# Side-chain substitutions in a nanobody against a Cryobacterium protein

The target was a putative secreted protein from Cryobacterium, possibly a single domain of it.

Target sequence: MVIVTHRVLDNPISGAVVDLPVGDTLEIRLNQIGGAGYLWKVADEPVNVHLDEDRLDHVAGAMPGAAAGRILTFRAVSDGTGRLRLALVRPWEDAPIEQVEVEVNVTA

Starting nanobody: QVQLQESGGGLVQAGGSLRLSCAASGNISSIYYMGWYRQAPGKEREFVAAIILGVYTHYADSVKGRFTISRDNAKNTVYLQMNSLKPEDTAVYYCASHLNKYWGQGTQVTVSS

A model of the two together, with the target as the first chain:
């Protein structure tokens, strides 16, 4: 019997590697600079994962209007190796100020 | 999956005002970004205004001082108040969410001289 599990990366550094069984989830928690317009975008979603959830990371007790992070939850959907790329970017601009690449190895 | 619906477009004389609305529905856990873009015939879609985290506003230089983006306190609805309209503001206006992942169908704004 396979129990679905959940992995968490907190502000990963580019080059992080994650091994996931099919059906498991990867949660990535990211700080961002929302006040200046910089938000994390999924620049490349490899075919072996699917973005299931995209929400704000609200800190309990934070001041109204405080910057909030992002929580992105990916589900492993097929066997193989993929490179997930995230970019910190203003939606109306082309050039990101930061990029992170996570290698995701999914096994059946 | 998020659905966006624009409303409030129409025909208006130069110098007039319109207020556009963008209502979001569907599977949303929170709205962290809502943007307005516009596209005139034969031109690329261009940025107009954005509201980020419900409070931080950004505007294209061509609309600063004339347009105001705001959010309904009930959430999931964003407004674009457009004052002192000019013929060059004529375009289809689109709202977008989730870093331009989701788009509405657009609403036509036509400003006559």
């Amino acid at each position: 019997m396979v129990i679905v599990t959940h992995r968490v990366l907190d502000n990963p550094i580019s080059g992080a590697v994650v091994d996931l069984p099919v059906g498991d989830t990867l949660e990535i928690r990211l700080n961002q600079i929302g006040g200046a317009g910089y938000l994390w975008k999924v620049a490349d979603e490899p075919v072996n994962v699917h973005l299931d959830e995209d929400r704000l990371d609200h800190v309990a007790g934070a001041m109204p209007g405080a910057a909030a992070g992002r929580i992105l939850t990916f589900r492993a959907v097929s066997d193989g190796t993929g490179r997930l790329r995230l970019a910190l970017v203003r939606p109306w601009e082309d050039a990101p100020i930061e990029q992170v690449e996570v290698e995701v190895n999914v096994t059946a | 999956q998020v659905q966006l619906q624009e409303s409030g477009g129409g025909l208006v004389q130069a110098g007039g005002s319109l207020r556009l609305s963008c209502a979001a529905s569907g599977n949303i856990s929170s709205i962290y970004y809502m943007g307005w873009y516009r596209q005139a015939p034969g031109k690329e879609r261009e940025f107009v205004a954005a509201i980020i985290l419900g409070v931080y506003t950004h505007y294209a230089d061509s609309v600063k001082g004339r347009f105001t983006i705001s959010r309904d306190n009930a959430k999931n609805t964003v407004y674009l108040q457009m004052n002192s309209l000019k013929p060059e503001d004529t375009a289809v206006y689109y709202c977008a969410s989730h870093l331009n992942k989701y788009w509405g169908q657009g609403t036509q704004v036509t400003v006559s001289s």

The site combined a strand surface, including target Leu39, Asp54, Leu56 and Arg70, with a glycine-rich stretch around Gly34 and a loop bearing Pro91 and Trp92. The binder's CDR1 lay along the strands, CDR2 reached the glycines and Trp92, and CDR3 met Leu39, Lys41 and Pro91. Numbering is sequential along each chain, without an antibody scheme.

All structures and binding outcomes here were computed, not measured. Each variant was built on, and compared with, the best design so far.

## Ala50 to Asn, Leu53 to Asn, Tyr56 to Arg

These CDR2 substitutions were computed to be strongly unfavorable. The original residues had touched target Trp92, Leu56, Gly34 and Gly35, but the variant could not be placed reliably. Polar replacements may have suited this largely nonpolar surface poorly.

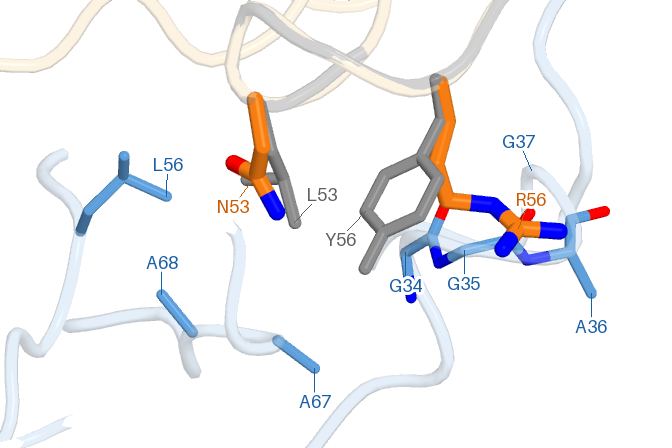
Tyr56 to Arg and Leu53 to Asn laid onto the earlier pose near target Gly34, Gly35 and Leu56, with old side chains gray, new ones orange and target residues blue. Dashes in these pictures mark polar contacts in a single prediction; the text goes by what most predictions agree on, which may be fewer bonds.

## Tyr33 to Leu

This CDR1 substitution reduced predicted binding. Leucine still met target Leu39 and Pro91 but missed Trp92, and binder Ile52 lost contacts too. The broader tyrosine probably filled this space better.

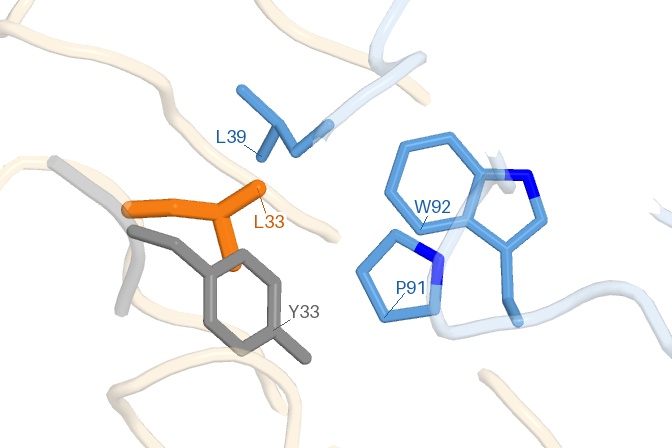
Tyr33 to Leu beside target Leu39, Pro91 and Trp92.

## Lys101 to Arg

With arginine at this CDR3 position, the modelled interaction got stronger. Lysine had made no steady contact, whereas arginine formed a salt bridge with target Glu45 and lay against Leu51. Its longer reach and flat guanidinium group plausibly served both purposes. Binder His58 gained a hydrogen bond to target Trp92, while binder Asn100 lost its bond to the Pro91 backbone. Arg101 was carried forward.

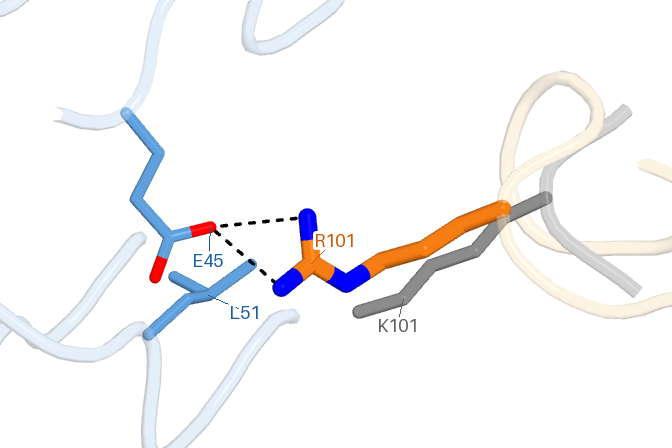
Lys101 to Arg with target Glu45 and Leu51.

## Leu53 to Phe, Leu99 to Val

This pair, in CDR2 and CDR3, improved predicted binding. Phe53 retained target Gly34 and Leu56 and added Gly65; glycines expose backbone that a flat ring can cover. Val99 gave up target Trp40 but held Leu39, Lys41 and Pro91. In the binder, framework Tyr37 gained a hydrogen bond to the target's Pro91 backbone, and Ser30 lost one to the Leu56 backbone. Both substitutions were kept, with the credit undivided.

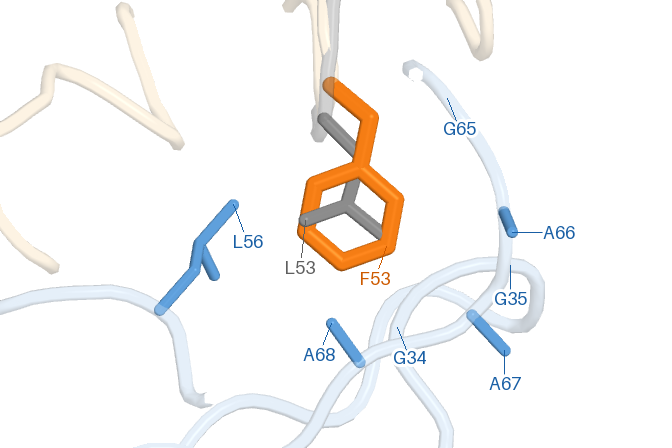
Leu53 to Phe among target Gly34, Leu56 and Gly65.

## Ile52 to Ala, Tyr56 to Arg, Val99 to Phe

The variant came out far behind in the prediction. In CDR2, Ala52 lost isoleucine's contacts with target Gly37, Leu39 and Trp92, while Arg56 hydrogen-bonded to the Gly35 backbone. Phe99 reached target Trp40 and Val89, but binder Tyr37 lost its hydrogen bond. The added contacts may not have repaid the gap left by isoleucine.

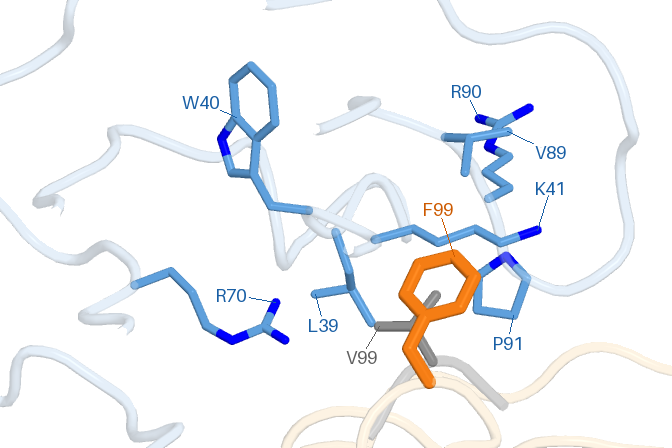
Val99 to Phe near target Leu39, Trp40, Lys41, Val89 and Pro91.

## Tyr32 to Val

Predicted binding fell with this CDR1 substitution. Tyrosine had covered target Leu39 and Leu56 and hydrogen-bonded to Asp54 and Arg70. Valine, short and lacking a hydroxyl, retained only Leu56, which probably explained the loss in this background.

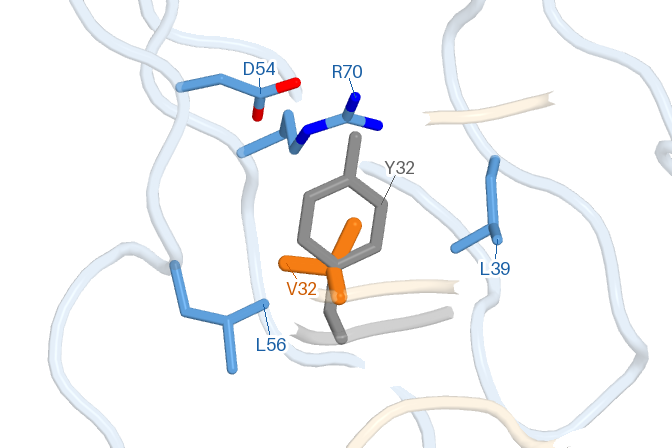
Tyr32 to Val facing target Leu39, Asp54, Leu56 and Arg70.

## Tyr32 to Val, His98 to Asn

The combination was computed to be unfavorable. Val32 touched target Leu56 and Arg70, and in CDR3, Asn98 hydrogen-bonded to Asp54, which histidine had simply rested against. That bond apparently did not make up for the missing tyrosine.

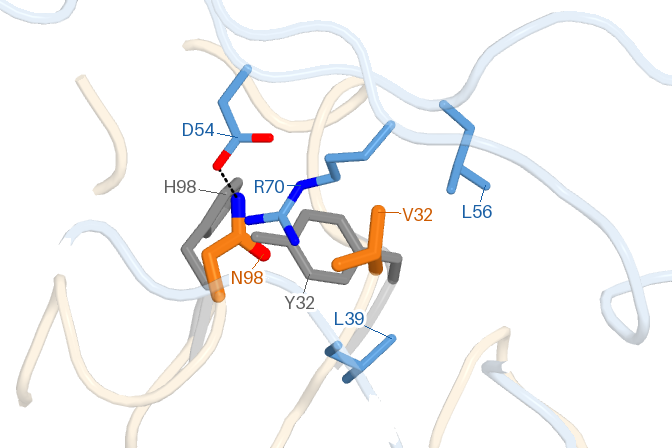
Tyr32 to Val and His98 to Asn near target Asp54, Leu56 and Arg70.

## Tyr32 to Val, Asn100 to Gly

Here the modelled interaction got much weaker. Val32 met target Leu39 and Leu56 without tyrosine's hydrogen bonds, and binder His58 lost its bond to Trp92. Asn100 had only grazed target Pro91, yet the drop exceeded that with Val32 alone, so glycine may have loosened CDR3.

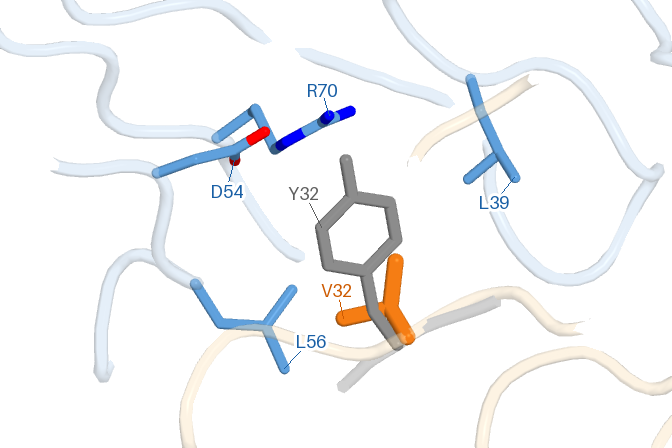
Tyr32 to Val beside target Leu39 and Leu56.

## Ser30 to Ala, Tyr33 to Glu, Phe53 to Leu

Together these reduced predicted binding. Ala30, in CDR1, settled against target Arg55, but Leu53 no longer reached Leu56. Glu33 retained target Leu39 and Pro91, nonpolar neighbors that would offer its charge little compensation.

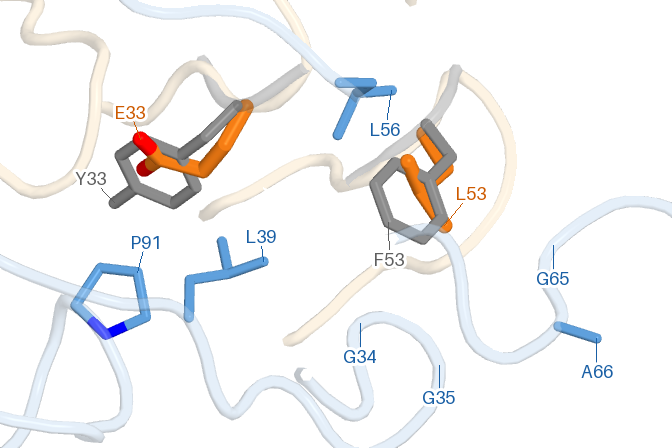
Phe53 to Leu and Tyr33 to Glu near target Gly34, Leu39, Leu56 and Pro91.

## Tyr32 to Phe, Ala50 to Gly, Arg101 to Lys

Predicted binding dropped sharply. Phe32 kept a ring against target Leu39, Leu56 and Arg70 but lost the hydrogen bonds to Asp54 and Arg70. Gly50 lost target Trp92, and Lys101 only brushed Glu45 and Leu51. Each substitution removed something, so none could be singled out.

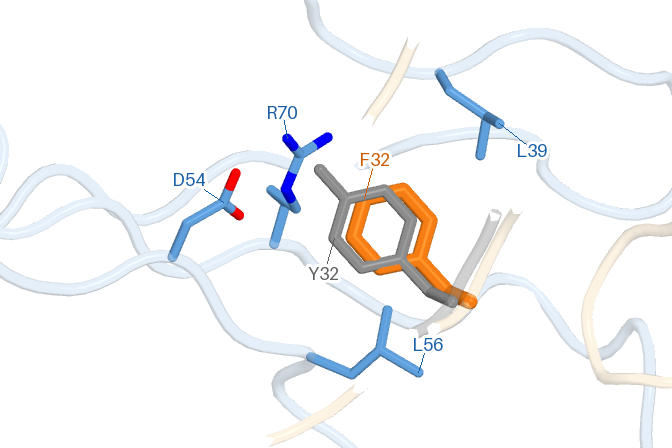
Tyr32 to Phe with target Leu39, Asp54, Leu56 and Arg70.

## His98 to Asn

On its own, this substitution came out behind in the prediction. With binder Tyr32 still present, asparagine made only glancing contact with target Asp54, losing histidine's packing without gaining a hydrogen bond.

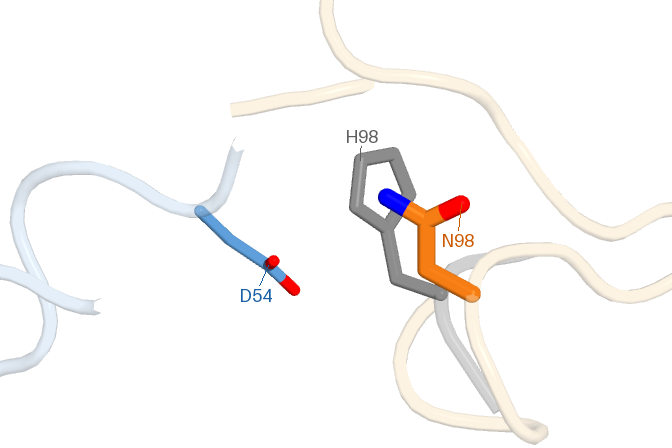
His98 to Asn next to target Asp54.

## Tyr33 to Phe, Asn100 to Gly, Arg101 to Lys

The modelled interaction weakened. Phe33 preserved contact with target Leu39 and Pro91, but Gly100 touched nothing steadily and Lys101 lacked the Glu45 salt bridge. Binder Ala50, Ile52 and Val99 also shed contacts, suggesting a generally looser fit.

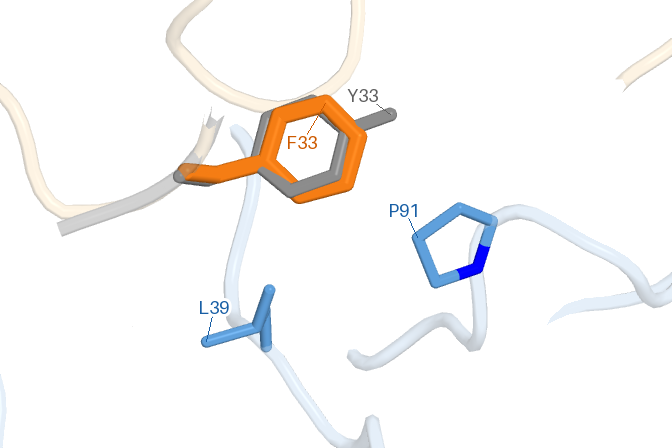
Tyr33 to Phe against target Leu39 and Pro91.

## Tyr33 to Ile, His58 to Phe, Arg101 to Glu

This set was computed to be highly unfavorable. Ile33 held target Leu39 and Pro91. In CDR2, Phe58 spread over target Gly35 to Gly37 but could not hydrogen-bond to Trp92. Glu101 lost all steady contact, as might be expected for an acid facing target Glu45.

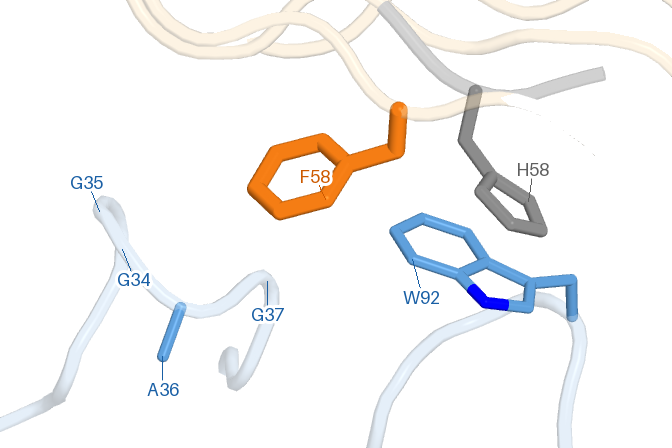
His58 to Phe near target Gly35, Ala36, Gly37 and Trp92.

## Phe53 to Val, Arg101 to Pro

Predicted binding was greatly reduced, and no trustworthy pose emerged. The variant lacked both the ring over target Gly34, Leu56 and Gly65 and the charge that had paired with Glu45. Proline may also have distorted CDR3.

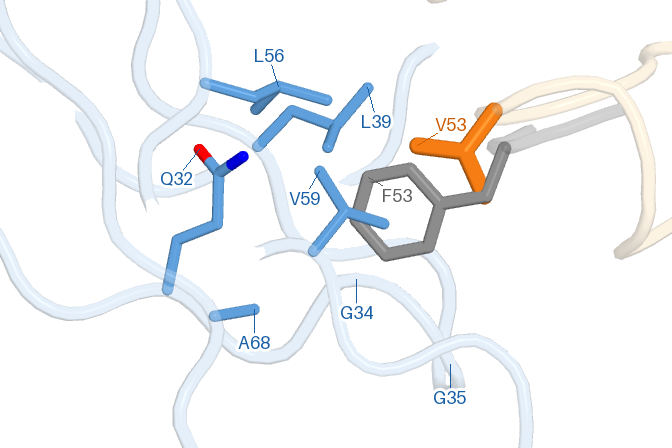
Phe53 to Val with target Gly34, Leu39 and Leu56.

## Ile31 to Asp, Tyr32 to Val, His98 to Asn

This variant came out ahead in the prediction. Val32 gave up tyrosine's hydrogen bonds but touched target Leu56 and Arg70, while Asn98 bonded to Asp54. Binder Ile28 gained target Leu51 and Asp52, and binder Phe53 gained Pro64.

The same Val32 and Asn98 pair had lost earlier, so Asp31 made the difference in this background. Neither isoleucine nor aspartate at 31 contacted the target steadily, so the effect was presumably indirect, perhaps through the shape of CDR1. All three substitutions were carried forward.

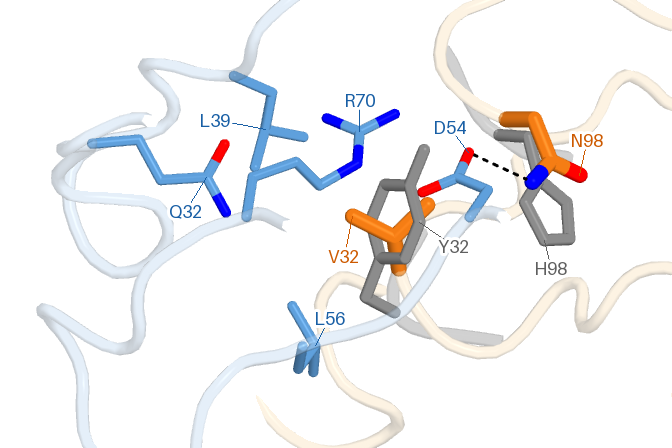
Tyr32 to Val and His98 to Asn with target Asp54, Leu56 and Arg70.

## Phe53 to Ala, Asn100 to Phe, Arg101 to Lys

The modelled interaction became far weaker. Phe53 had by now spanned target Gly34, Leu39, Leu56, Pro64 and Ala68, whereas alanine scarcely reached Leu56. Phe100 gained target Lys41 and Pro91, and this time Lys101 kept the Glu45 salt bridge. The missing ring at 53 seemed the likeliest cause, though binder Ile28 also lost its contacts.

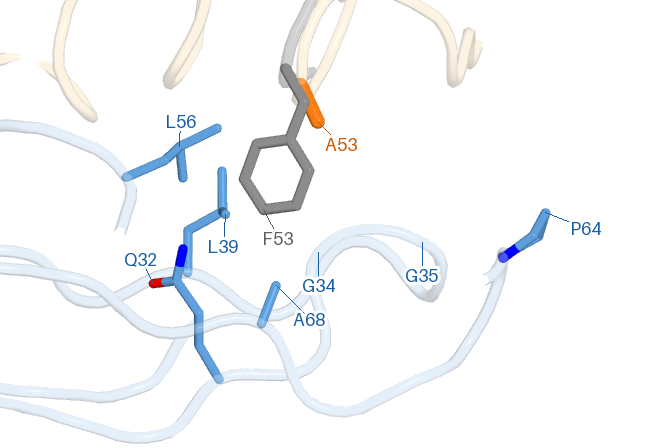
Phe53 to Ala among target Gly34, Leu39, Leu56, Pro64 and Ala68.

## Tyr56 to His, Val99 to Asp, Asn100 to Asp

These substitutions put the variant far behind in the prediction. His56 lost target Ala66 and hydrogen-bonded to the Gly65 backbone instead. Asp99 gained a salt bridge with target Arg70 but lost Pro91, which Asp100, like asparagine, only skimmed. Placing charge against target Leu39 may have cost more than the bridge returned.

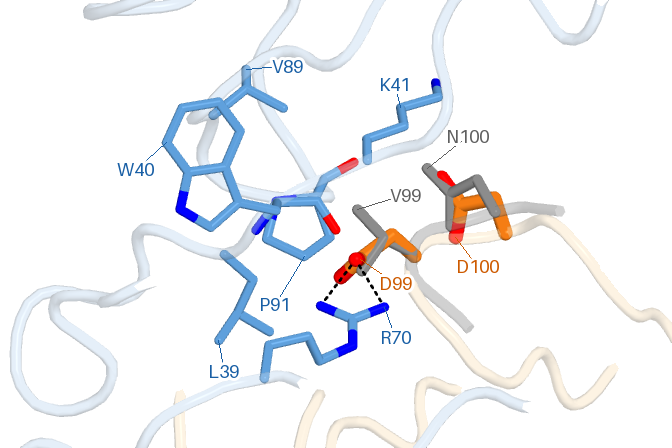
Val99 to Asp and Asn100 to Asp near target Leu39, Lys41, Arg70 and Pro91.

## Ser29 to Gly, Tyr102 to Pro

Predicted binding fell steeply. Ser29 in CDR1 and Tyr102 in CDR3 had only lightly touched target Asp54 and Leu51, respectively, and their replacements made no steady contact. The pose shifted, with binder Ile28, Val32 and Ala50 losing contacts. Glycine and proline probably acted through loop conformation.

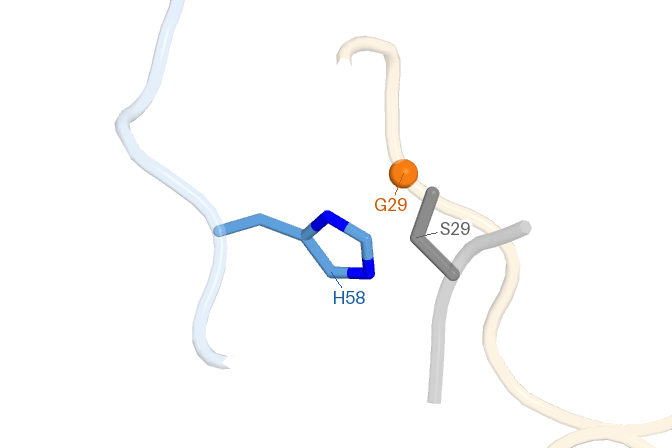
Ser29 to Gly with target His58, the old binder laid onto the new pose.

## Ile28 to Val, Tyr33 to Thr, Phe53 to Leu

The three smaller side chains were computed to be unfavorable together. Val28, in CDR1, exchanged target Leu51 and Asp52 for Glu53, while Thr33 kept Leu39 and Pro91. Leu53 retained only target Gly34 and Leu56, and binder Tyr56 lost its hydrogen bond to the Ala66 backbone. Reduced surface coverage was a plausible cause.

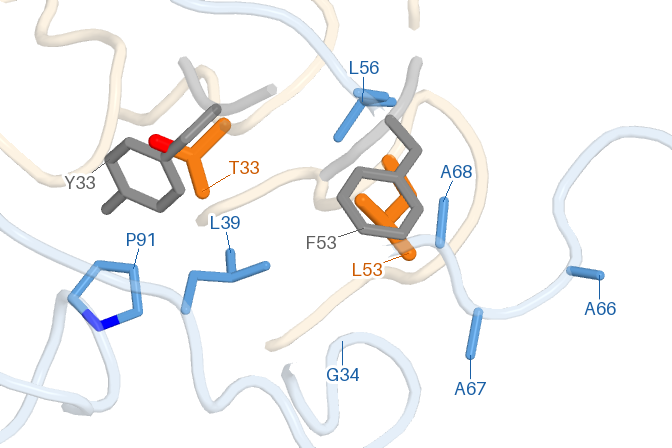
Phe53 to Leu and Tyr33 to Thr near target Gly34, Leu39, Leu56 and Pro91.

## The final design

The best design overall carried Ile31 to Asp, Tyr32 to Val, Leu53 to Phe, His98 to Asn, Leu99 to Val and Lys101 to Arg. Its predicted binding was far better than the starting nanobody's, and its interface was modelled with confidence.

Final sequence: QVQLQESGGGLVQAGGSLRLSCAASGNISSDVYMGWYRQAPGKEREFVAAIIFGVYTHYADSVKGRFTISRDNAKNTVYLQMNSLKPEDTAVYYCASNVNRYWGQGTQVTVSS

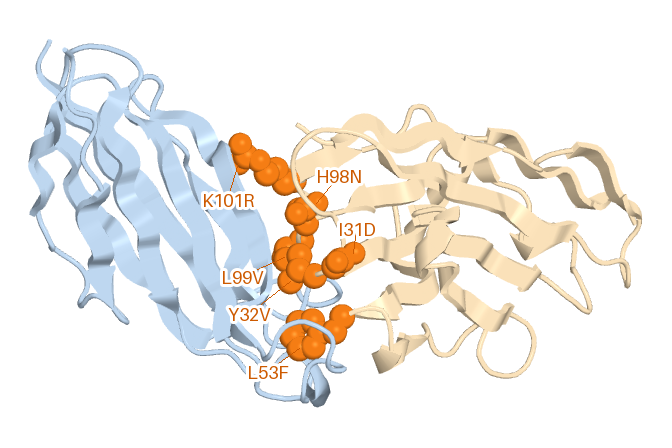
The final complex, with the target pale blue, the binder pale orange and side chains that differ from the start as orange spheres.

## What the target wants from a binder

The predictions favored nonpolar cover over target Leu39, Pro91 and Trp92, supplied by binder Tyr33, Phe47, Ala50, Ile52 and Val99. They favored aromatic rings at binder 53 and 56 against the glycine-rich surfaces, with Ile28 against target Leu51. Most of these preferences came from combined substitutions, so individual contributions remained uncertain.

Among polar contacts, the clearest preference was for binder Arg101 opposite target Glu45. Binder His58 and Tyr37 supplied hydrogen bonds to target Trp92 and the Pro91 backbone. Around target Asp54 and Arg70, the choice depended on context: binder Val32 and Asn98 beat Tyr32 and His98 only when Asp31 accompanied them.

The predictions argued against shrinking binder 33, 52 or 53, placing acids at 33, 99 or 101, and introducing glycine or proline into the loops, even at positions with little direct contact.